User: A methionine sits between two glycines on a strand of my target, the bacterial large ribosomal subunit protein bL27. How does this nanobody meet it?

Target sequence: MATKKGGGTSGNGRKSNPKYLGNKKSDGERVKPGNIIVRQKGSKILSGEGTGMGKDFTIYAVEEGFVSFKSNVYNGKKSVLIKKRDL

Starting nanobody: DVQLQESGGGLVQAGGSLRLSCAASGSIDSLNVVGWWRQAPGKEREFVARIDAFGSIYLADSVKGRFTISIDSAENTLALQMNRLKPEDTAVYYCFAIDGPLYWGQGTQVTVSS

Predicted starting complex, target first:
Amino acid sequence: MATKKGGGTSGNGRKSNPKYLGNKKSDGERVKPGNIIVRQKGSKILSGEGTGMGKDFTIYAVEEGFVSFKSNVYNGKKSVLIKKRDL
Amino acid sequence: DVQLQESGGGLVQAGGSLRLSCAASGSIDSLNVVGWWRQAPGKEREFVARIDAFGSIYLADSVKGRFTISIDSAENTLALQMNRLKPEDTAVYYCFAIDGPLYWGQGTQVTVSS
Repeated sequence: MATKKGGGTSGNGRKSNPKYLGNKKSDGERVKPGNIIVRQKGSKILSGEGTGMGKDFTIYAVEEGFVSFKSNVYNGKKSVLIKKRDL
Repeated sequence: DVQLQESGGGLVQAGGSLRLSCAASGSIDSLNVVGWWRQAPGKEREFVARIDAFGSIYLADSVKGRFTISIDSAENTLALQMNRLKPEDTAVYYCFAIDGPLYWGQGTQVTVSS
């Protein structure tokens, strides 16, 4: 029993890919075009202004600016966008 | 490596229109993000427009309402339709793609005279 429970992380474990998942940039962080902002397995976070989503749902910056995560968009999902900053 | 080739640049009078095209070495529908940047002489590169992998379009404020970006899947090209051109639009226009790394084309000159 190769440990579908507890030993191996199989089963559920198409397991989130910890070295690739998550926000690579925090809210308010400065980015440049081409930077990865989010790696995710599905479109849990949507792409907003100043960003673009790749085929694997990675969200990239296409403008220089500051990352902003907004909740309460359309169906409650978060979006990420790039704000032009005055500071 | 993704190879990108722009075409359609030229000289046009203010108020006129131009259509730029960008051919990619592989299927353009297979790329993650595609779009256009421009660089005027002596200035920094400026974002113009992009289409992402899901067809979502984003244009810079400076060109909204005047430029349209599209993919022609049948011709395997990315297009930029530029209307109501202004002298400030004078630049070398670069096609770009994000497919892991960021790739750029060689550029095509657009000159808008008054």

Expert: The nanobody's CDR1 and CDR2 lie along that stretch, target Gly52, Met53 and Gly54. Its framework covers target Pro33, Val62 and Glu63, and CDR3 reaches target Tyr60. Numbering is sequential along each chain, with no antibody scheme. All structures and binding effects here come from prediction, not from laboratory measurement.

User: Each round modifies the best nanobody so far, the parent sequence. Take Asp52→Ile with Ile98→Arg. In CDR2, Asp52 touches target Gly52 and Met53 and hydrogen-bonds to the latter's backbone; in CDR3, Ile98 rests on target Tyr60. What happens?

Expert: The pair underperforms badly in silico, with no reliable pose. Isoleucine's side chain cannot hydrogen-bond, and arginine brings charge to a hydrophobic contact. Either replacement could be responsible.

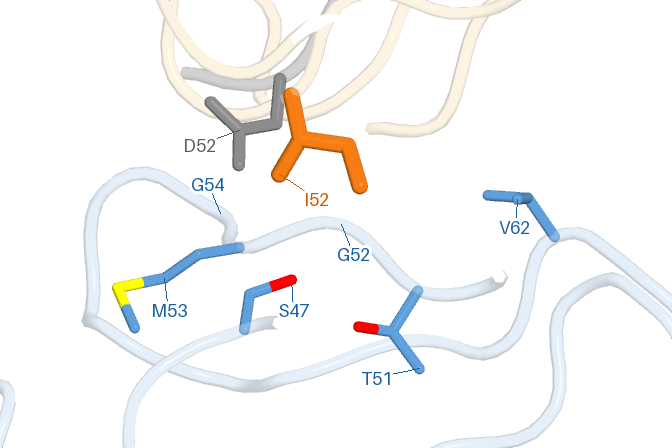
Asp52→Ile overlaid on the parent's pose near target Gly52 and Met53, with the old side chain gray, the new one orange and target residues blue. Throughout, dashed lines are the polar contacts of just the one model drawn; some don't hold up in repeat predictions, and the text doesn't count them.

User: What about Val33→Ile in CDR1? The valine touches only target Gly52.

Expert: This outperforms the parent sequence in silico and takes its place. Isoleucine keeps that contact and adds target Met53, Tyr60 and Val62. Its extra carbon probably fills hydrophobic space above the glycine, which has no side chain.

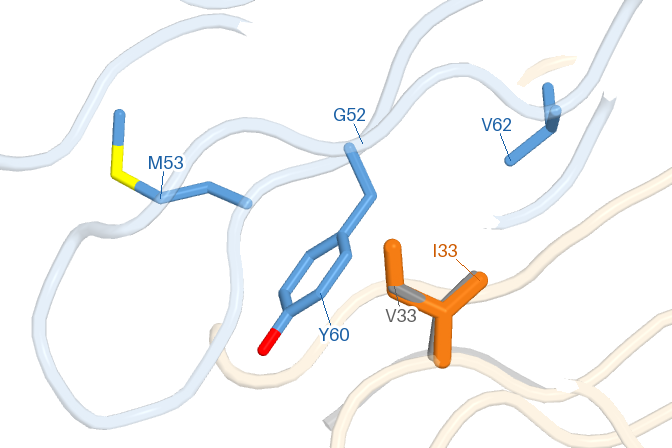
Val33→Ile among target Gly52, Met53, Tyr60 and Val62.

User: And Ile33→His, amid those same target residues?

Expert: It underperforms by a wide margin in silico, and the model cannot place the binder confidently. A flat, polar ring seems a poor fit for a space that accepts valine and isoleucine. Ile33 stays.

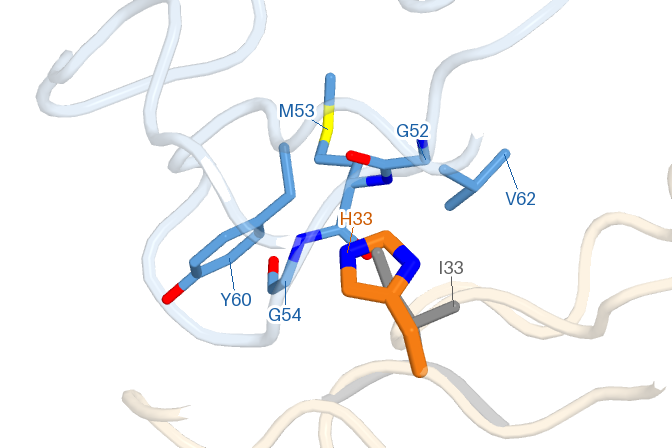
Ile33→His overlaid on the parent's pose near target Gly52, Met53, Tyr60 and Val62.

User: Leu31 in CDR1 only grazes target Lys55. How does Leu31→Trp fare?

Expert: It ties in silico, so leucine remains. The tryptophan makes no lasting target contact, suggesting that its bulk points away from the interface.

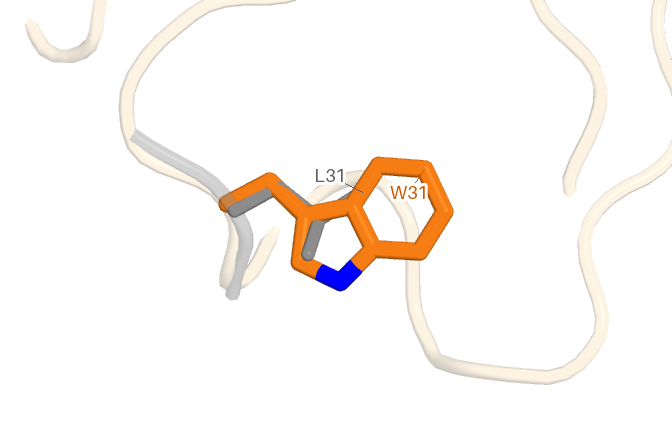
Leu31→Trp, with no target residue close enough to draw.

User: Leu102 in CDR3 lies against target Pro33. What does Leu102→His do?

Expert: The variant underperforms severely in silico, yields no dependable pose and is dropped. Proline offers a nonpolar ring, which leucine probably covers better than polar histidine can.

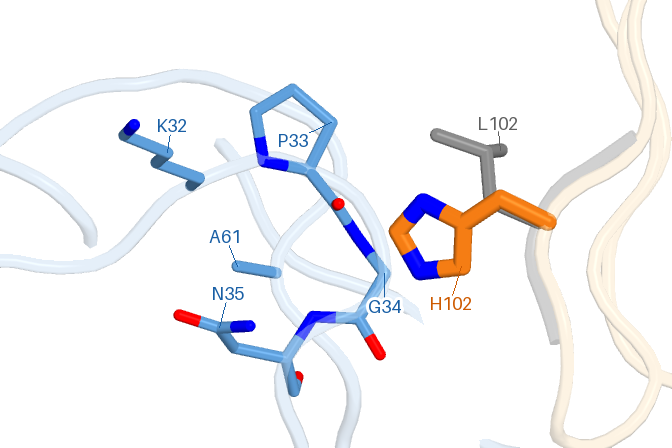
Leu102→His overlaid on the parent's pose near target Pro33 and Gly34.

User: Arg50 in CDR2 hydrogen-bonds to the backbone of target Thr51 and touches target Gly52 and Val62. How about Arg50→Lys?

Expert: In silico it underperforms heavily, so arginine stays. Lysine keeps the hydrogen bond and the Val62 contact but leaves Gly52. Elsewhere, binder Phe54 gains target Lys55 and binder Ile98 gains target Val62. Since the charge is unchanged, arginine's longer reach and flat tip probably matter over the exposed strand.

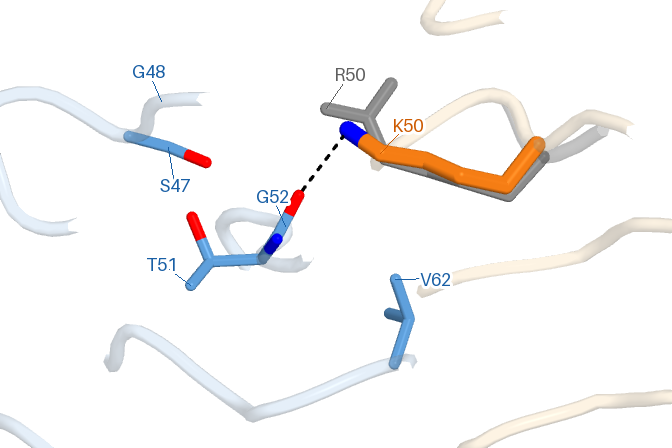
Arg50→Lys near target Thr51, Gly52 and Val62.

User: Consider Phe54→Trp with Gly100→Glu. Phe54 in CDR2 sits against target Met53 and Phe57, while Gly100 in CDR3 just brushes target Tyr60.

Expert: Together they outperform in silico, and both enter the parent sequence. Tryptophan keeps the phenylalanine's partners and adds a hydrogen bond to the backbone of target Gly54, which its ring nitrogen allows. Glutamate contacts target Ile36 and Tyr60, hydrogen-bonds to that tyrosine and forms a salt bridge with target Arg39. Binder Phe96 loses its packing against target Val62. Both replacements plausibly supply partners for polar groups, but their shares cannot be separated.

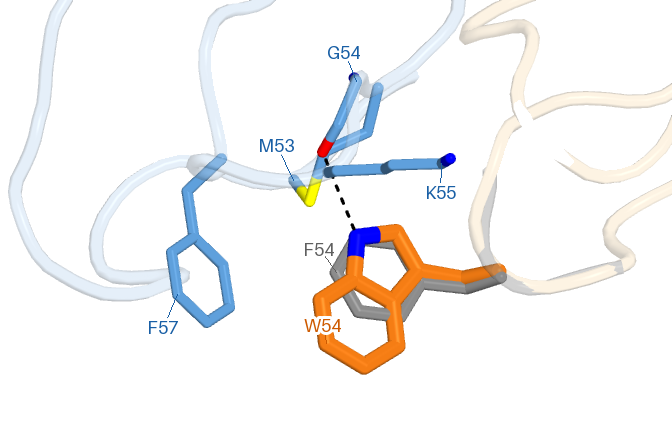
Phe54→Trp beside target Met53, Gly54 and Phe57.

User: Ala53 in CDR2 shares a backbone hydrogen bond with target Met53 and touches target Gly54 and Lys55. What comes of Ala53→Gly?

Expert: It underperforms in silico and is not kept. The backbone bond survives, but the packing goes. Binder Trp54 picks up target Lys55, while binder Ile33 loses target Val62 and binder Tyr58 loses target Gly50 and its bond to Glu63. The methyl group likely both fills space and steadies the loop.

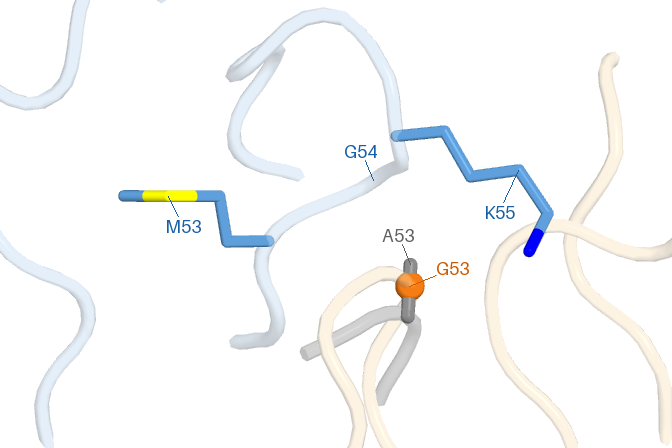
Ala53→Gly beside target Met53, Gly54 and Lys55.

User: Suppose Ala53→Gly comes with Leu31→Ile, at the position skimming target Lys55?

Expert: The combination underperforms the parent sequence in silico too. Ile31 still only skims the lysine. Gly53 makes backbone bonds to target Met53 and Lys55 but lacks alanine's packing, and binder Asp52 loses its bond to target Met53. The glycine may be enough to explain this, given its result alone. Neither replacement carries forward.

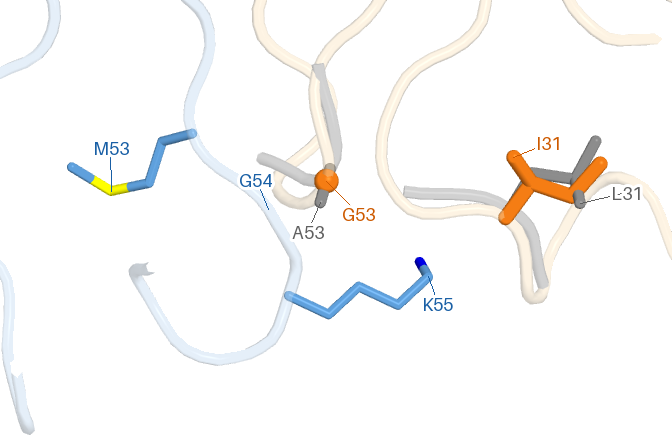
Ala53→Gly and Leu31→Ile, with target Met53, Gly54 and Lys55.

User: Ser30 in CDR1 hydrogen-bonds through its backbone to target Lys55. What of Ser30→Asp?

Expert: The two are level in silico, and serine is retained. Aspartate keeps the bond and adds a salt bridge with the lysine. An exposed charge pair often earns little, since water competes for both partners, and that may apply here.

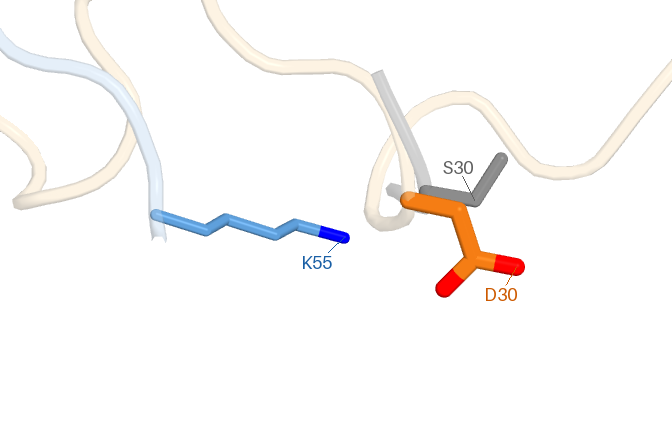
Ser30→Asp beside target Lys55.

User: Tyr58 in CDR2 touches target Glu49 and Gly50 and hydrogen-bonds to target Glu63. How does Tyr58→Trp compare?

Expert: It roughly matches the parent sequence in silico without displacing it. Tryptophan lies against target Gly48 and Glu49, giving up Gly50 and the hydrogen bond. A broad aromatic face may compensate for the missing hydroxyl.

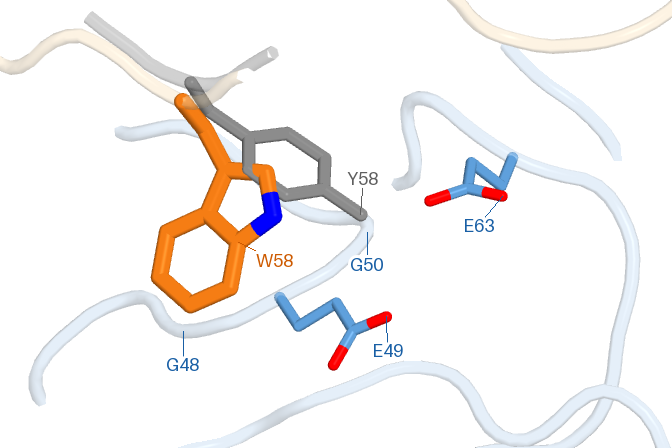
Tyr58→Trp near target Gly48, Glu49, Gly50 and Glu63.

User: What about Asp52→Thr? The aspartate still touches target Gly52 and Met53 and bonds to the methionine's backbone.

Expert: Threonine underperforms sharply in silico, leaving the pose uncertain, so Asp52 stays. Like isoleucine, threonine is uncharged and branches close to the backbone. This spot probably needs aspartate's shape and carboxylate to meet the target strand.

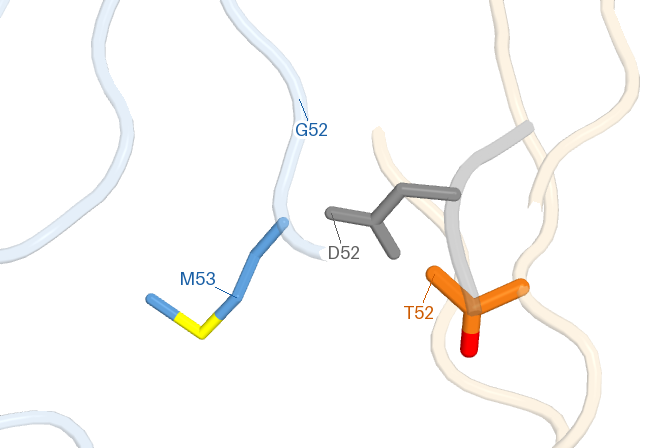
Asp52→Thr beside target Gly52 and Met53.

User: And Leu31→Tyr, where the leucine hardly reaches target Lys55?

Expert: There is no real difference in silico, and the parent sequence stands. Like tryptophan, tyrosine finds no stable partner and probably faces solvent. Small shifts go both ways: binder Trp37 gains target Glu63 and binder Phe96 regains target Val62, while binder Asp29 loses a backbone bond to target Lys55.

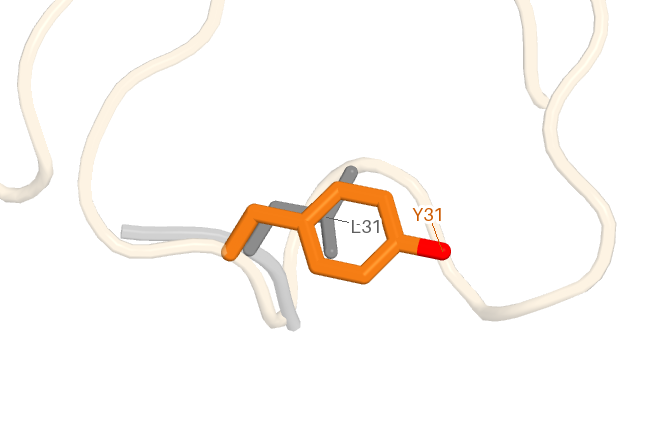
Leu31→Tyr, with no target residue within drawing range.

User: Phe96, at the base of CDR3, has only marginal contact with target Val62. What does Phe96→Ala bring?

Expert: Alanine outperforms in silico, giving a new parent sequence. It has no persistent target contact itself. Binder Trp37 gains target Val62, binder Ile33 trades that valine for target Gly54, and binder Asp29 loses its bond to target Lys55. Removing the ring may let neighbors settle, though the contacts do not clearly explain the gain.

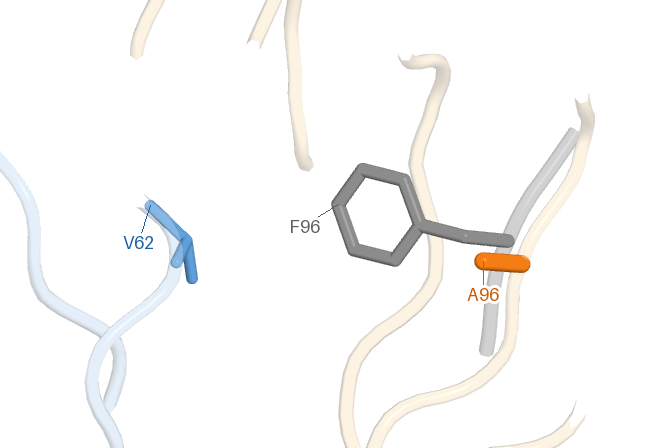
Phe96→Ala near target Val62.

User: How does Leu31→Ile do alone on this parent? The leucine still just grazes target Lys55.

Expert: It underperforms greatly in silico and is discarded. Ile31 has no consistent target contact, binder Ile33 loses target Met53 and Gly54, and binder Tyr58 loses a bond to the backbone of target Gly50. Since larger rings are tolerated on earlier parents, branching near the backbone may distort CDR1. That is tentative, because the earlier pairing with Ala53→Gly shows a smaller drop.

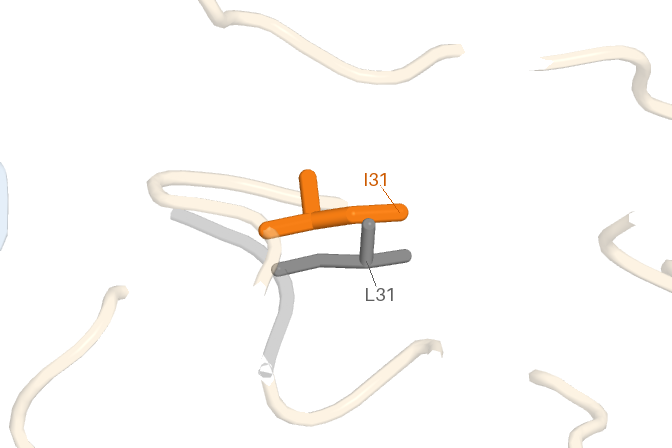
Leu31→Ile, with no target residue near enough to show.

User: And Ser30→Asp on this parent, where serine keeps its backbone bond to target Lys55?

Expert: Once more it ties in silico, so Ser30 remains. The backbone bond persists, this time without a salt bridge. Binder Asp29 regains its bond to the lysine, and binder Ile33 loses target Gly54. The aspartate side chain appears to add little.

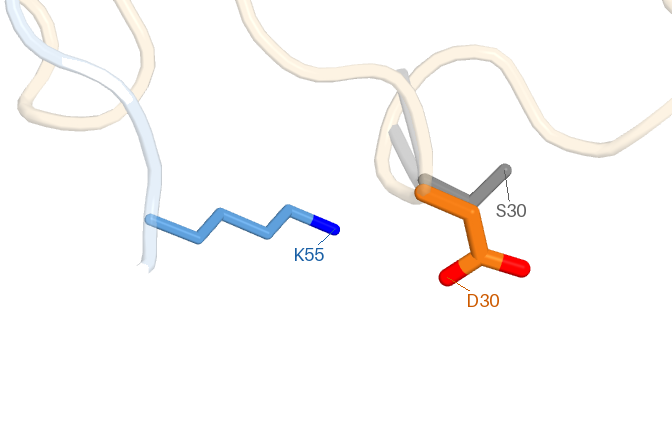
Ser30→Asp next to target Lys55.

User: Take Ser30→Arg with Asp99→Phe. Ser30 has that same backbone bond, and Asp99 in CDR3 lightly touches target Tyr60.

Expert: This pair underperforms by a long way in silico, and neither is adopted. Arg30 keeps the backbone bond, while Phe99 finds no regular partner. Binder Ile33 loses target Gly54, and binder Tyr58 loses target Val62 and its bond to Gly50. Arginine may repel target Lys55, or phenylalanine may disturb CDR3; the round cannot tell them apart.

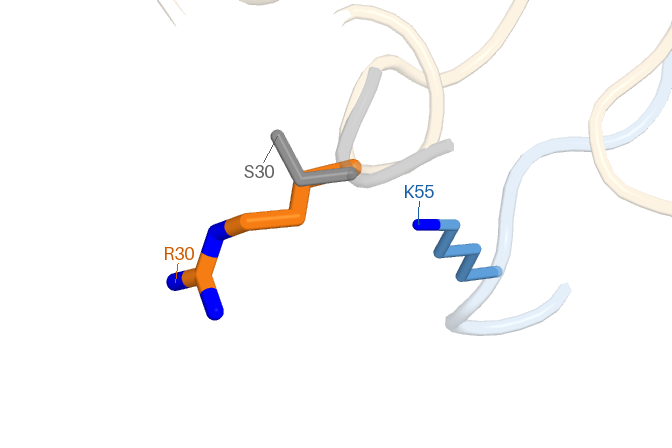
Ser30→Arg next to target Lys55.

User: Tyr58 now touches target Glu49, Gly50, Val62 and Glu63, hydrogen-bonding to Glu63 and the Gly50 backbone. What happens with Tyr58→Lys?

Expert: Lysine underperforms drastically in silico, with no trustworthy pose, so tyrosine stays. Although the nearby glutamates could attract a positive charge, tyrosine and tryptophan both fare much better, suggesting that this surface needs a broad ring.

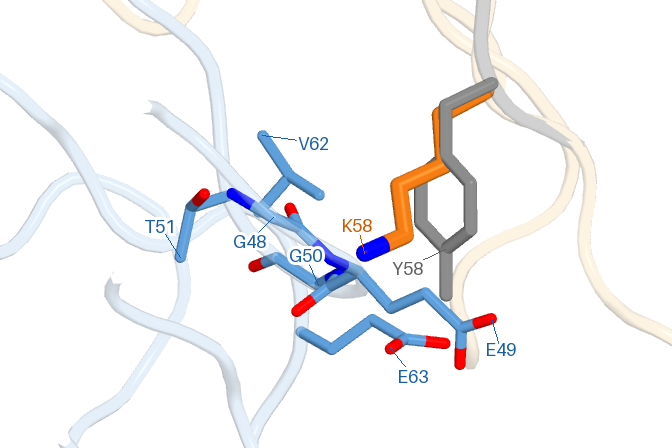
Tyr58→Lys overlaid on the parent's pose near target Glu49, Gly50, Val62 and Glu63.

User: Which design comes out best overall?

Expert: The one carrying Val33→Ile, Phe54→Trp, Phe96→Ala and Gly100→Glu. It far outperforms the starting nanobody in silico, with a confidently predicted interface, though whether it really binds is unknown.

Final nanobody: DVQLQESGGGLVQAGGSLRLSCAASGSIDSLNIVGWWRQAPGKEREFVARIDAWGSIYLADSVKGRFTISIDSAENTLALQMNRLKPEDTAVYYCAAIDEPLYWGQGTQVTVSS

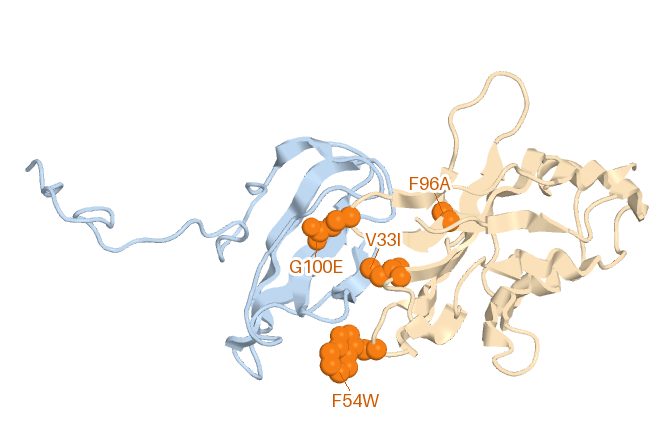
The whole final complex, with the target pale blue, the binder pale orange and side chains that differ from the start as orange spheres.

User: So what does this target want from a binder?

Expert: The predictions favor close coverage of the target strand from Thr51 to Gly54, with hydrogen bonds to its exposed backbone. On the binder, that means arginine at 50, aspartate at 52, alanine at 53 and an aliphatic side chain at 33, where isoleucine beats valine. They also favor an aromatic ring at 58 by target Glu49, leucine at 102 against target Pro33, and a small residue at 96. Tryptophan at 54 by target Met53 and Phe57, and glutamate at 100 by target Arg39 and Tyr60, are supported as a pair. Binder Trp37 and Phe47 cover target Val62, but their importance is untested.

The predictions argue against histidine at binder positions 33 and 102, lysine at 50 and 58, threonine at 52, glycine at 53 and isoleucine at 31. At the rim near target Lys55, an acid at 30 or a large ring at 31 brings no predicted gain.